Scientist: The target is thiamine diphosphokinase from a Bacteroidota bacterium, possibly just one domain: MSSHHYVKEGQEPALIIANGEMCSYDLLVSIMEWCPFVVVLDGAYARVVNLQITADVVIGDFDSIEGLPQNLTTQFIHIADQETTDLEKALAFLINKGYSDINIVWATGKRLDHTLNNFAIMGKYPEHKIVIYDDHSKAFVLPKSFSKIYNAGDEISLIPINQADGITTSNLMYKLNNEKLEYGNRSGTSNQVIVTGDVTIRYTSGVLALIESID

The starting design is a 92-residue minibinder: MSEEELARRAIEAVARGASVEEVIEILAELRDSDDPLLREGYEVAREALESVGDPLRFRELMKRLRAVAREYPDNEFIQVLFDVLRERARRR

Here is the predicted structure of the unmutated complex.
């Protein structure tokens, strides 16, 4: 039964530390400050141990962690499915446990194919709040109606996965008025906020991601 | 003031957008509560507020506050304290 008690498993944000390039230590710990549940992909485990960070769960096939310390508070989950990536496995695990607010670091920077796939995976779960952070950007899928306050000059990009229709925006330099974006056909990159205040973005169908530039 | 009234004032303050500092001041009477877990919850929350610039210490203090909240699942003070501190950290 639901109550106004906020301290239940699955109702707090979770963090996935993926297999890609490390972000800055400061970014990592700032996200960990408010993400109490930490899932680490097996390819990242050695680096996480070296940072003296305790994972709640490690997911993967464990080829990368053989011989490393296994503390008593970390759950190691082996998933042998060859048709999904470790990030997909971690997302499915968290969603099945009832998490709806999922944050991801170390998901960009190394192999381009992994970066592209990791970005596209956000479109699989449009009803969940899934955010990818690196030192340069914050990326997430937009609801059909979105509004947020930005500062004049802020750079944001609209990226479809793989198309979005009926896009209407306000307070952006490159305005869209009931228009379509389609990956590889029309670019939504490097848009800019005109005045400090609300930016609104609505769209009618498809999947539209927003990337905020933070550097 | 009764503990129930303190919770109501804290919840109303959150709804109107009050600062974490204001919410913690509303709940300052918990320092003298006869319940040692409520005293601990208040003191942990105050220490967490003072942990600006030390995210891993804040995270550890929030683990302590979470443990208190689980012992008192119906206690609105602890839930309000946990929520306002969590939201402050996320907005930073």
């Amino acid at each position: 039964m639901s109550s106004h008690h906020y301290v239940k498993e699955g109702q707090e944000p979770a963090l996935i530390i993926a297999n890609g390039e490390m972000c800055s230590y400061d970014l990592l710990v700032s996200i960990m400050e408010w993400c109490p549940f930490v899932v680490v992909l097996d390819g990242a485990y050695a680096r996480v141990v070296n940072l003296q960070i305790t994972a709640d769960v490690v997911i993967g096939d464990f080829d990368s962690i053989e011989g490393l310390p296994q503390n008593l508070t970390t759950q190691f989950i082996h998933i042998a499915d060859q048709e999904t990536t470790d990030l997909e496995k971690a997302l499915a695990f968290l969603i099945n446990k009832g998490y709806s607010d999922i944050n991801i670091v170390w998901a960009t920077g190394k192999r381009l194919d992994h970066t592209l796939n990791n970005f596209a995976i956000m479109g699989k779960y449009p009803e969940h709040k899934i955010v990818i952070y690196d030192d340069h950007s914050k990326a997430f899928v937009l609801p059909k109606s979105f509004s947020k306050i930005y500062n004049a000059g802020d750079e944001i990009s609209l990226i479809p996965i793989n198309q979005a229709d009926g896009i209407t925006t306000s307070n952006l330099m490159y305005k869209l008025n009931n228009e379509k974006l389609e990956y590889g056909n029309r670019s939504g990159t490097s848009n800019q906020v005109i005045v400090t205040g609300d930016v609104t973005i609505r769209y009618t169908s498809g999947v539209l991601a927003l990337i905020e530039s933070i550097d | 003031m009764s503990e129930e009234e303190l919770a109501r004032r804290a919840i109303e303050a959150v709804a109107r957008g009050a600062s974490v500092e204001e919410v913690i001041e509303i709940l300052a009477e918990l320092r003298d509560s006869d319940d040692p877990l409520l005293r601990e919850g208040y003191e942990v929350a105050r220490e967490a507020l003072e942990s600006v610039g030390d995210p891993l210490r804040f995270r550890e203090l929030m683990k302590r506050l979470r443990a208190v909240a689980r012992e008192y699942p119906d206690n609105e003070f602890i839930q309000v304290l946990f929520d306002v501190l969590r939201e402050r950290a996320r907005r930073r």

What is the site like?

Colleague: It spans the target's N-terminal loop around Val7 and Glu12, a helix carrying Glu33 and Trp34, and nearby Pro36 and Asp56. The binder faces it with helices 4 and 5. All structures and binding outcomes here are computed, and none has been measured.

Scientist: Is binding preserved with binder swaps Arg31→Glu/Phe82→Trp? Arg31, in helix 2, has no steady target contact; Phe82, in helix 5, rests against target Val7 and Glu12.

Colleague: No, predicted binding is reduced, so the starting design remains the incumbent. No reliable pose emerges. Tryptophan may be too bulky, but the charge reversal could also matter.

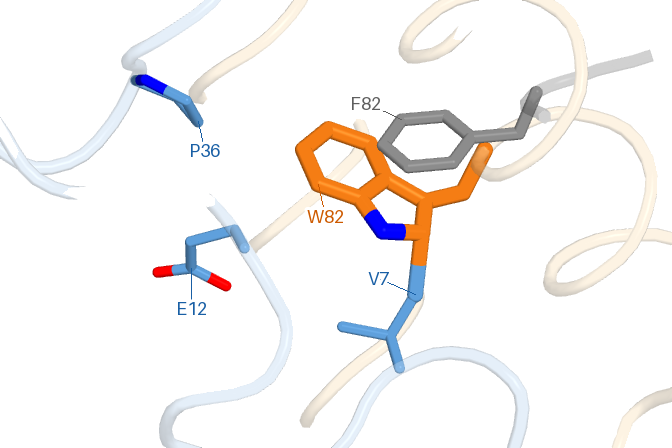
Phe82→Trp beside target Val7, Glu12 and Pro36, with the old side chain gray, the new orange and target residues blue. Throughout, dashed lines are the polar contacts of just the one model drawn; the text goes by what most predictions agree on, which may be fewer bonds.

Scientist: What consequence does Glu76→His/Arg90→Trp have in helix 5? Glu76 has no steady partner; Arg90 touches target Trp34 and pairs with Asp101, near the target's like-charged Lys129.

Colleague: Modelled binding weakens, and the incumbent stays. The variant cannot be placed confidently, perhaps because that salt bridge is gone.

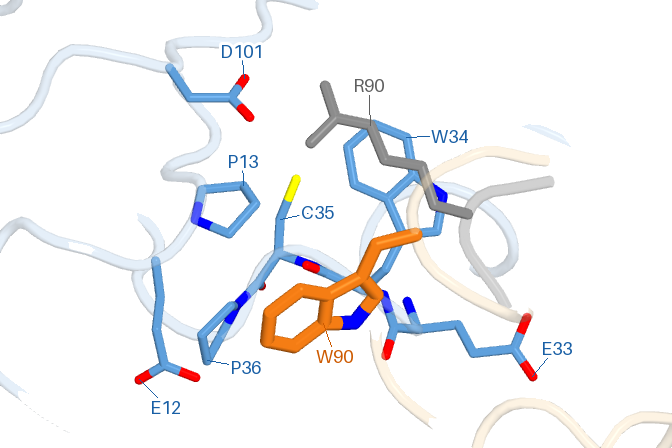
Arg90→Trp, overlaid on the earlier pose, near target Trp34 and Asp101.

Scientist: Any penalty from Pro55→Gly? This helix 4 proline lies against target Val29 and Glu33.

Colleague: None; it's a predicted bonus, and this becomes the incumbent. Glycine only grazes those residues, but binder Gly53 gains a backbone hydrogen bond to target Glu33. Binder Arg59 reaches target Val38 and trades its bond to the Met32 backbone for one to Thr54. Although a couple of other contacts go, removing the rigid ring may let this end settle better.

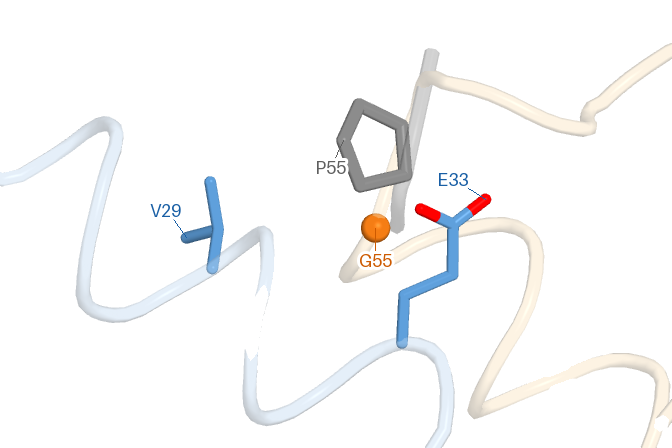
Pro55→Gly beside target Val29 and Glu33.

Scientist: Does the binder attach better after Met62→Phe/Ala89→Ile? Met62, in helix 4, makes no steady contact; Ala89, in helix 5, touches target Glu33.

Colleague: Yes, it is predicted to, and both swaps are kept. The pose shifts, with Phe62 against target Glu12 and Pro36, and Ile89 against target Pro13, Trp34 and Pro36. Binder Arg70 also pairs with target Glu9. The two hydrophobic side chains probably cover the proline and tryptophan rings, though their contributions aren't separated here.

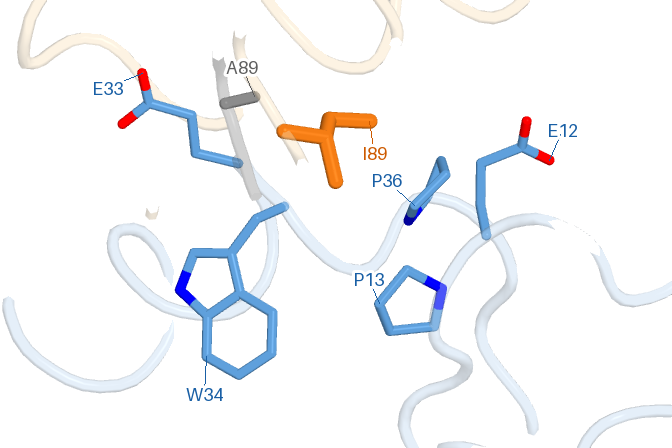
Ala89→Ile near target Pro13, Trp34 and Pro36, with the old binder overlaid on the new pose.

Scientist: Is Pro73→His/Glu76→Leu/Gln79→Asn favourable? Loop residue Pro73 now has no steady partner, Glu76 brushes the target's first three residues, and Gln79, in helix 5, meets target His5.

Colleague: It is predicted to be neutral, so the incumbent stays. His73 and Leu76 find no lasting contact, and Asn79 only skims target His4, His5 and Tyr6. These peripheral contacts may contribute little.

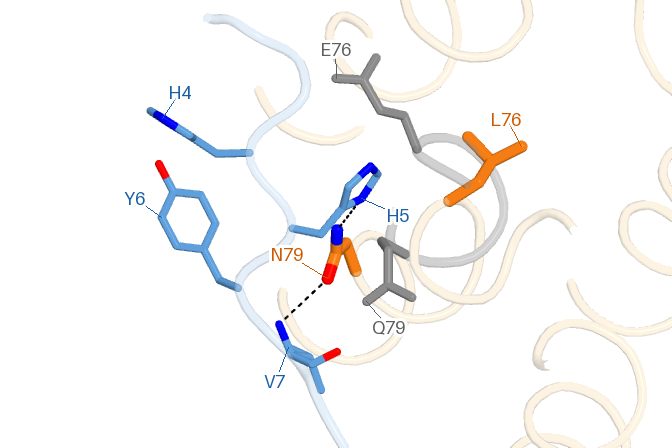
Gln79→Asn/Glu76→Leu near target His4, His5 and Tyr6, with the old binder overlaid on the new pose.

Scientist: Does Phe62→Leu/Ile89→Val damage the interface? Between them, the old residues cover target Glu12, Pro13, Trp34 and Pro36.

Colleague: Yes, predicted binding suffers greatly, and neither swap is kept. Leu62 loses steady contact, while Val89 touches target Glu33 and Trp34 but neither proline. The smaller side chains probably cannot span the patch.

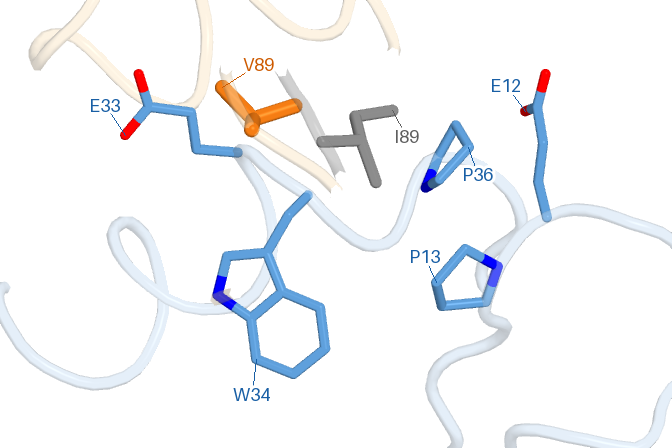
Ile89→Val near target Pro13, Glu33, Trp34 and Pro36.

Scientist: Is binding preserved with Gly53→Gln? That glycine, in the loop before helix 4, now only grazes target Glu33.

Colleague: No, computed binding falls sharply, so glycine stays. There is no trustworthy pose, and so light a contact doesn't explain the loss. The loop may need glycine's backbone angles or lack room for a side chain.

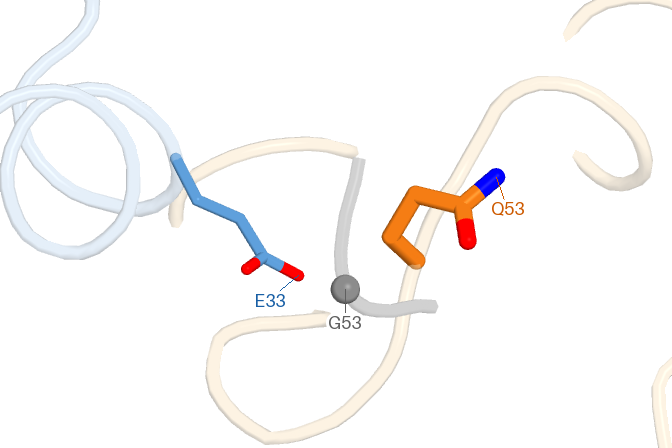
Gly53→Gln, overlaid on the earlier pose, beside target Glu33.

Scientist: What follows from Phe58→Gly/Phe62→Tyr in helix 4? Phe58 leans on target Glu33, and Phe62 on target Glu12 and Pro36.

Colleague: Predicted binding becomes much weaker, and the incumbent stands. No convincing complex forms in the model. Glycine removes a ring and may loosen the helix, while tyrosine may bury an unpaired hydroxyl; either could be responsible.

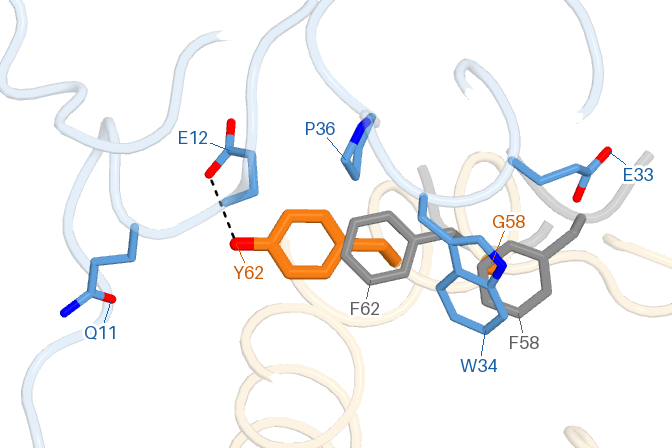
Phe58→Gly/Phe62→Tyr near target Glu12, Glu33 and Pro36.

Scientist: Any penalty from Ala69→Val/Gln79→Leu/Phe82→Ile? Ala69, in helix 4, brushes target Val7, Gln79 meets target His5, and Phe82 sits against Val7.

Colleague: Yes, a predicted penalty, so none is kept. Val69 still just brushes target Val7, while Leu79 and Ile82 merely skim target Ser3 and Tyr6, respectively. Reduced cover over Val7 is a plausible cause.

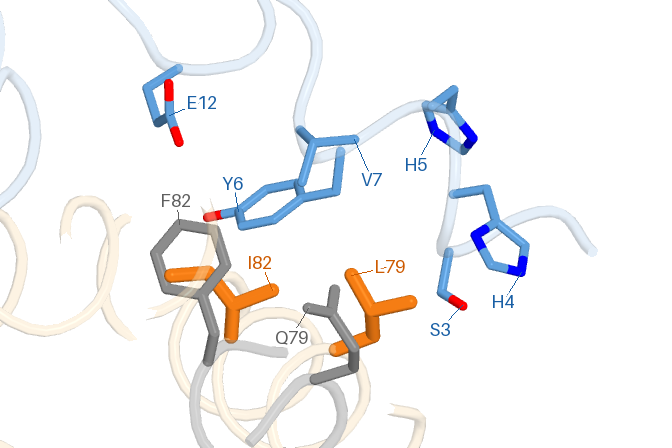
Gln79→Leu/Phe82→Ile near target Ser3, His5, Tyr6 and Val7.

Scientist: Does Arg59→Tyr make it attach better? This helix 4 arginine lies across target Met32, Pro36 and Val38, bonds to the target backbone at Pro36 and Thr54, and pairs with target Asp56.

Colleague: No, modelled binding is about as before, and arginine stays. Tyrosine retains the packing and the Thr54 bond, and hydrogen-bonds to Asp56. Binder Arg66 picks up a salt bridge to Asp56, while binder Leu56 loses its hold on target Val29 and Met32. Gains and losses seem to cancel.

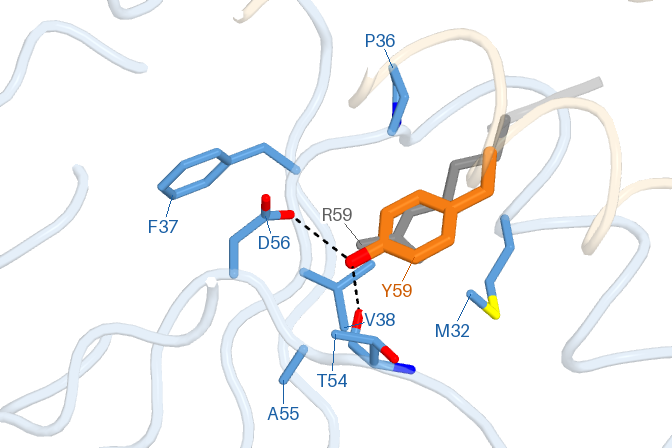
Arg59→Tyr among target Met32, Pro36, Val38, Thr54 and Asp56.

Scientist: Is Phe62→His favourable, where the ring meets target Glu12 and Pro36?

Colleague: No, it is predicted to be unfavourable, so phenylalanine stays. Histidine touches the same residues, so the contacts alone don't explain it. Its smaller, more polar ring probably suits the proline surface less well.

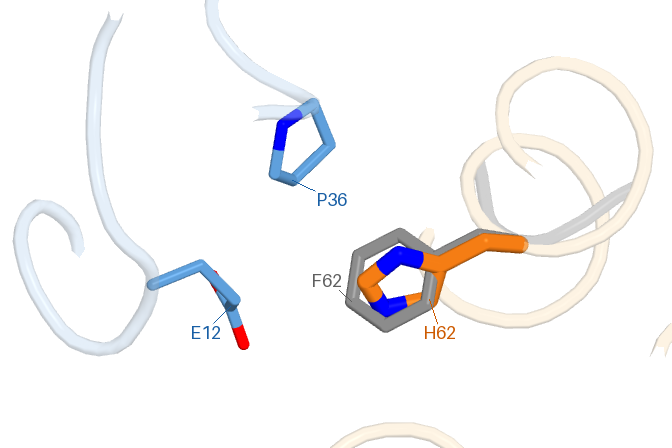
Phe62→His beside target Glu12 and Pro36.

Scientist: Does Arg66→Asn harm the interface? From helix 4, Arg66 touches target Val7, bonds to the target's Lys8 backbone and forms a salt bridge with its Glu12.

Colleague: Yes, expected binding suffers badly, and arginine is retained. The variant has no dependable pose. Short, uncharged asparagine presumably cannot reach all three partners.

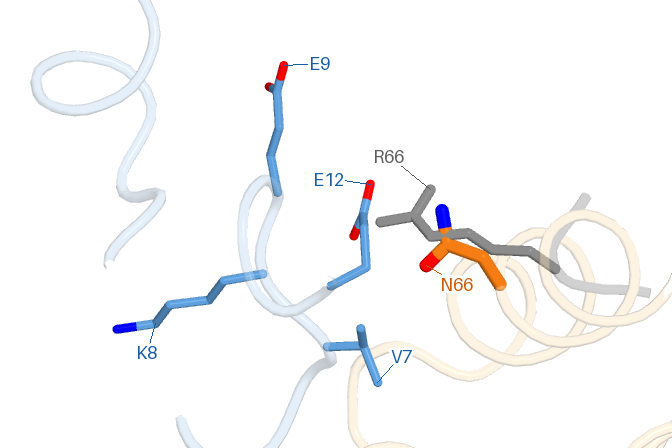
Arg66→Asn near target Val7, Lys8, Glu9 and Glu12.

Scientist: Is binding preserved in the Glu3→Pro/Ile78→Val/Gln79→Met variant? Glu3, in helix 1, and Ile78, in helix 5, lack steady target contacts; Gln79 touches target His5.

Colleague: Preserved and improved, by prediction, so all three enter the incumbent. Met79 lies against target Val7, while the other two still make no steady contact. A flexible hydrophobic chain suits valine, though the accompanying swaps could help through the fold.

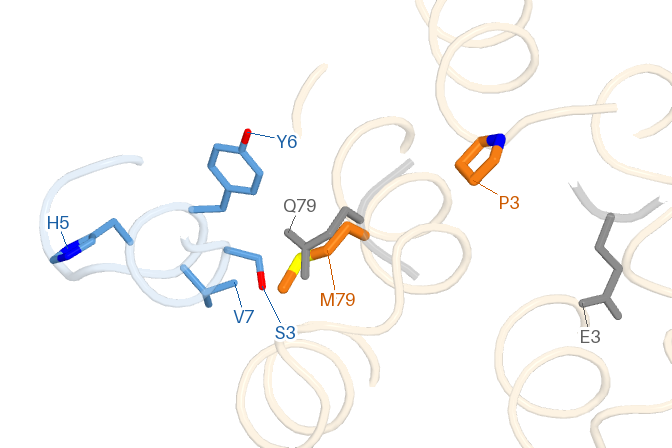
Gln79→Met/Glu3→Pro with target Ser3, His5, Tyr6 and Val7.

Scientist: What does Leu81→Ala do? Leu81 is in helix 5, with no steady target partner.

Colleague: Computed binding becomes far weaker, so leucine stays. The binder's placement turns uncertain, which target contacts can't explain. Leucine may brace helix 5 within the binder.

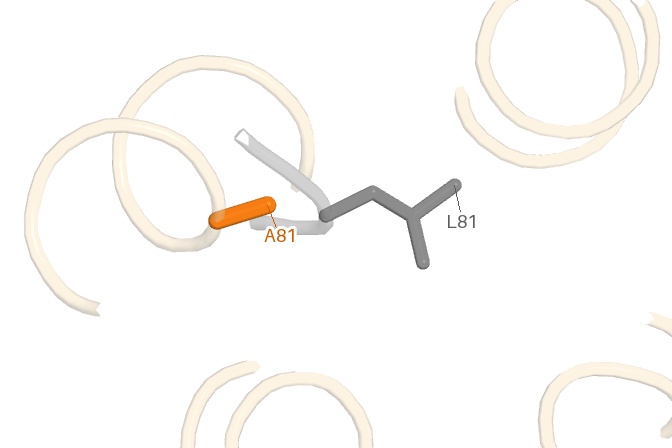
Leu81→Ala, with no target residue close enough to draw.

Scientist: Any penalty from Arg59→Gln/Phe82→Val/Ile89→Trp? Arg59 has its network around target Pro36, Thr54 and Asp56, Phe82 touches target Val7, and Ile89 covers target Pro13, Trp34 and Pro36.

Colleague: Yes, a predicted penalty, and the incumbent holds. The pose shifts. Gln59 bonds to the target's Cys35 backbone but loses Asp56, Val82 still touches Val7, and Trp89 meets target Glu33 and Trp34, leaving both prolines. The lost network or the oversized ring could be to blame.

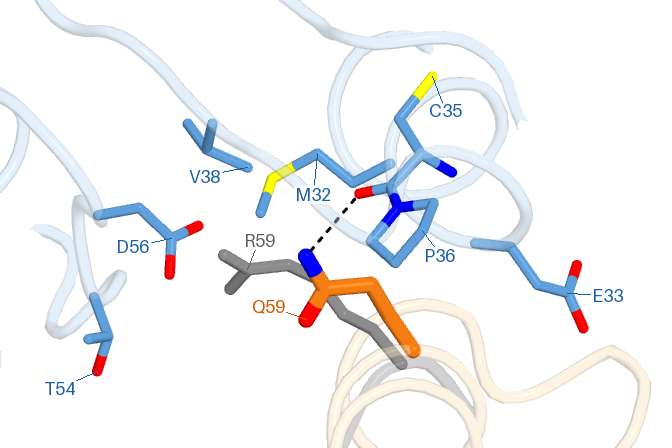
Arg59→Gln near target Met32, Cys35, Pro36 and Asp56.

Scientist: Does it attach better after Gly41→Ala/Phe77→Tyr? Neither Gly41, in helix 3, nor Phe77, in helix 5, steadily touches the target.

Colleague: Yes, it attaches better in the prediction, and both are kept. Neither new residue makes steady contact, so the interface offers no explanation. Alanine may stabilise its helix, but the swaps aren't tested separately.

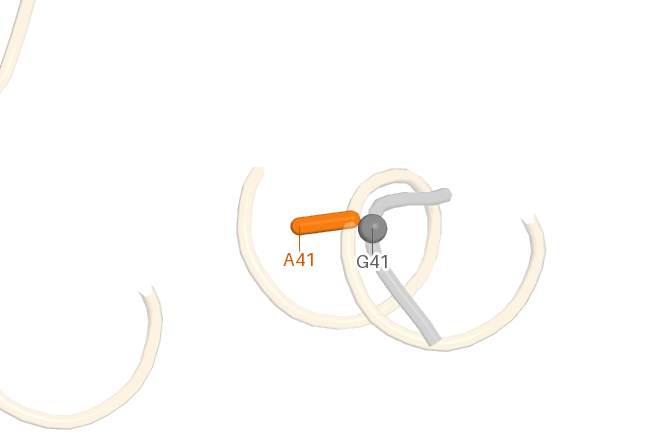
Gly41→Ala, with no target residue near enough to show.

Scientist: Which design is best overall?

Colleague: That variant, carrying Glu3→Pro/Gly41→Ala/Pro55→Gly/Met62→Phe/Phe77→Tyr/Ile78→Val/Gln79→Met/Ala89→Ile. It has a confidently modelled interface and is predicted to bind far better than the start. Its sequence is: MSPEELARRAIEAVARGASVEEVIEILAELRDSDDPLLREAYEVAREALESVGDGLRFRELFKRLRAVAREYPDNEYVMVLFDVLRERIRRR

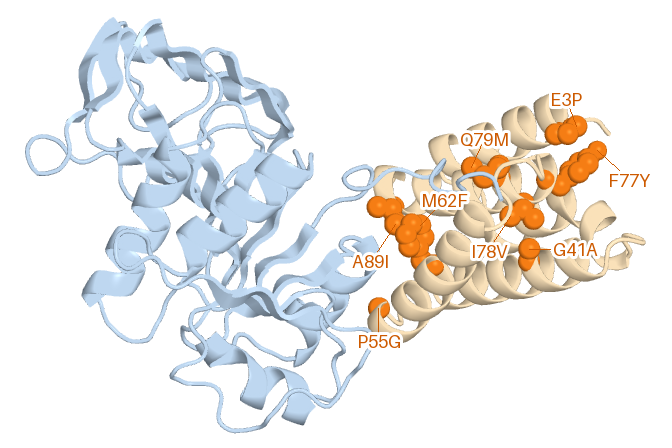
The final complex, with the target pale blue, the binder pale orange and side chains that differ from the start as orange spheres.

Scientist: What does this target want from a binder?

Colleague: The predictions favour fitted hydrophobic contacts bordered by positive charges. Binder Phe62 and Ile89 cover the target's Pro13, Trp34 and Pro36 patch, binder Met79 and Phe82 meet target Val7, and binder Leu56 and Phe58 rest on the target helix. Around them, Arg66 pairs with target Glu12, Arg59 and Lys63 with target Asp56, Arg88 with target Glu33, and Arg92 with target Asp101. Position 59 also accepts tyrosine, which can both pack and hydrogen-bond.

They also favour glycine at binder positions 53 and 55, and leucine at 81, despite little or no target contact. They argue against shortening Arg66 or Leu81, enlarging Gly53, or putting histidine at 62. Less certainly, because those swaps come in combinations, they discourage replacing Phe58, Phe82, Ile89 or Arg90.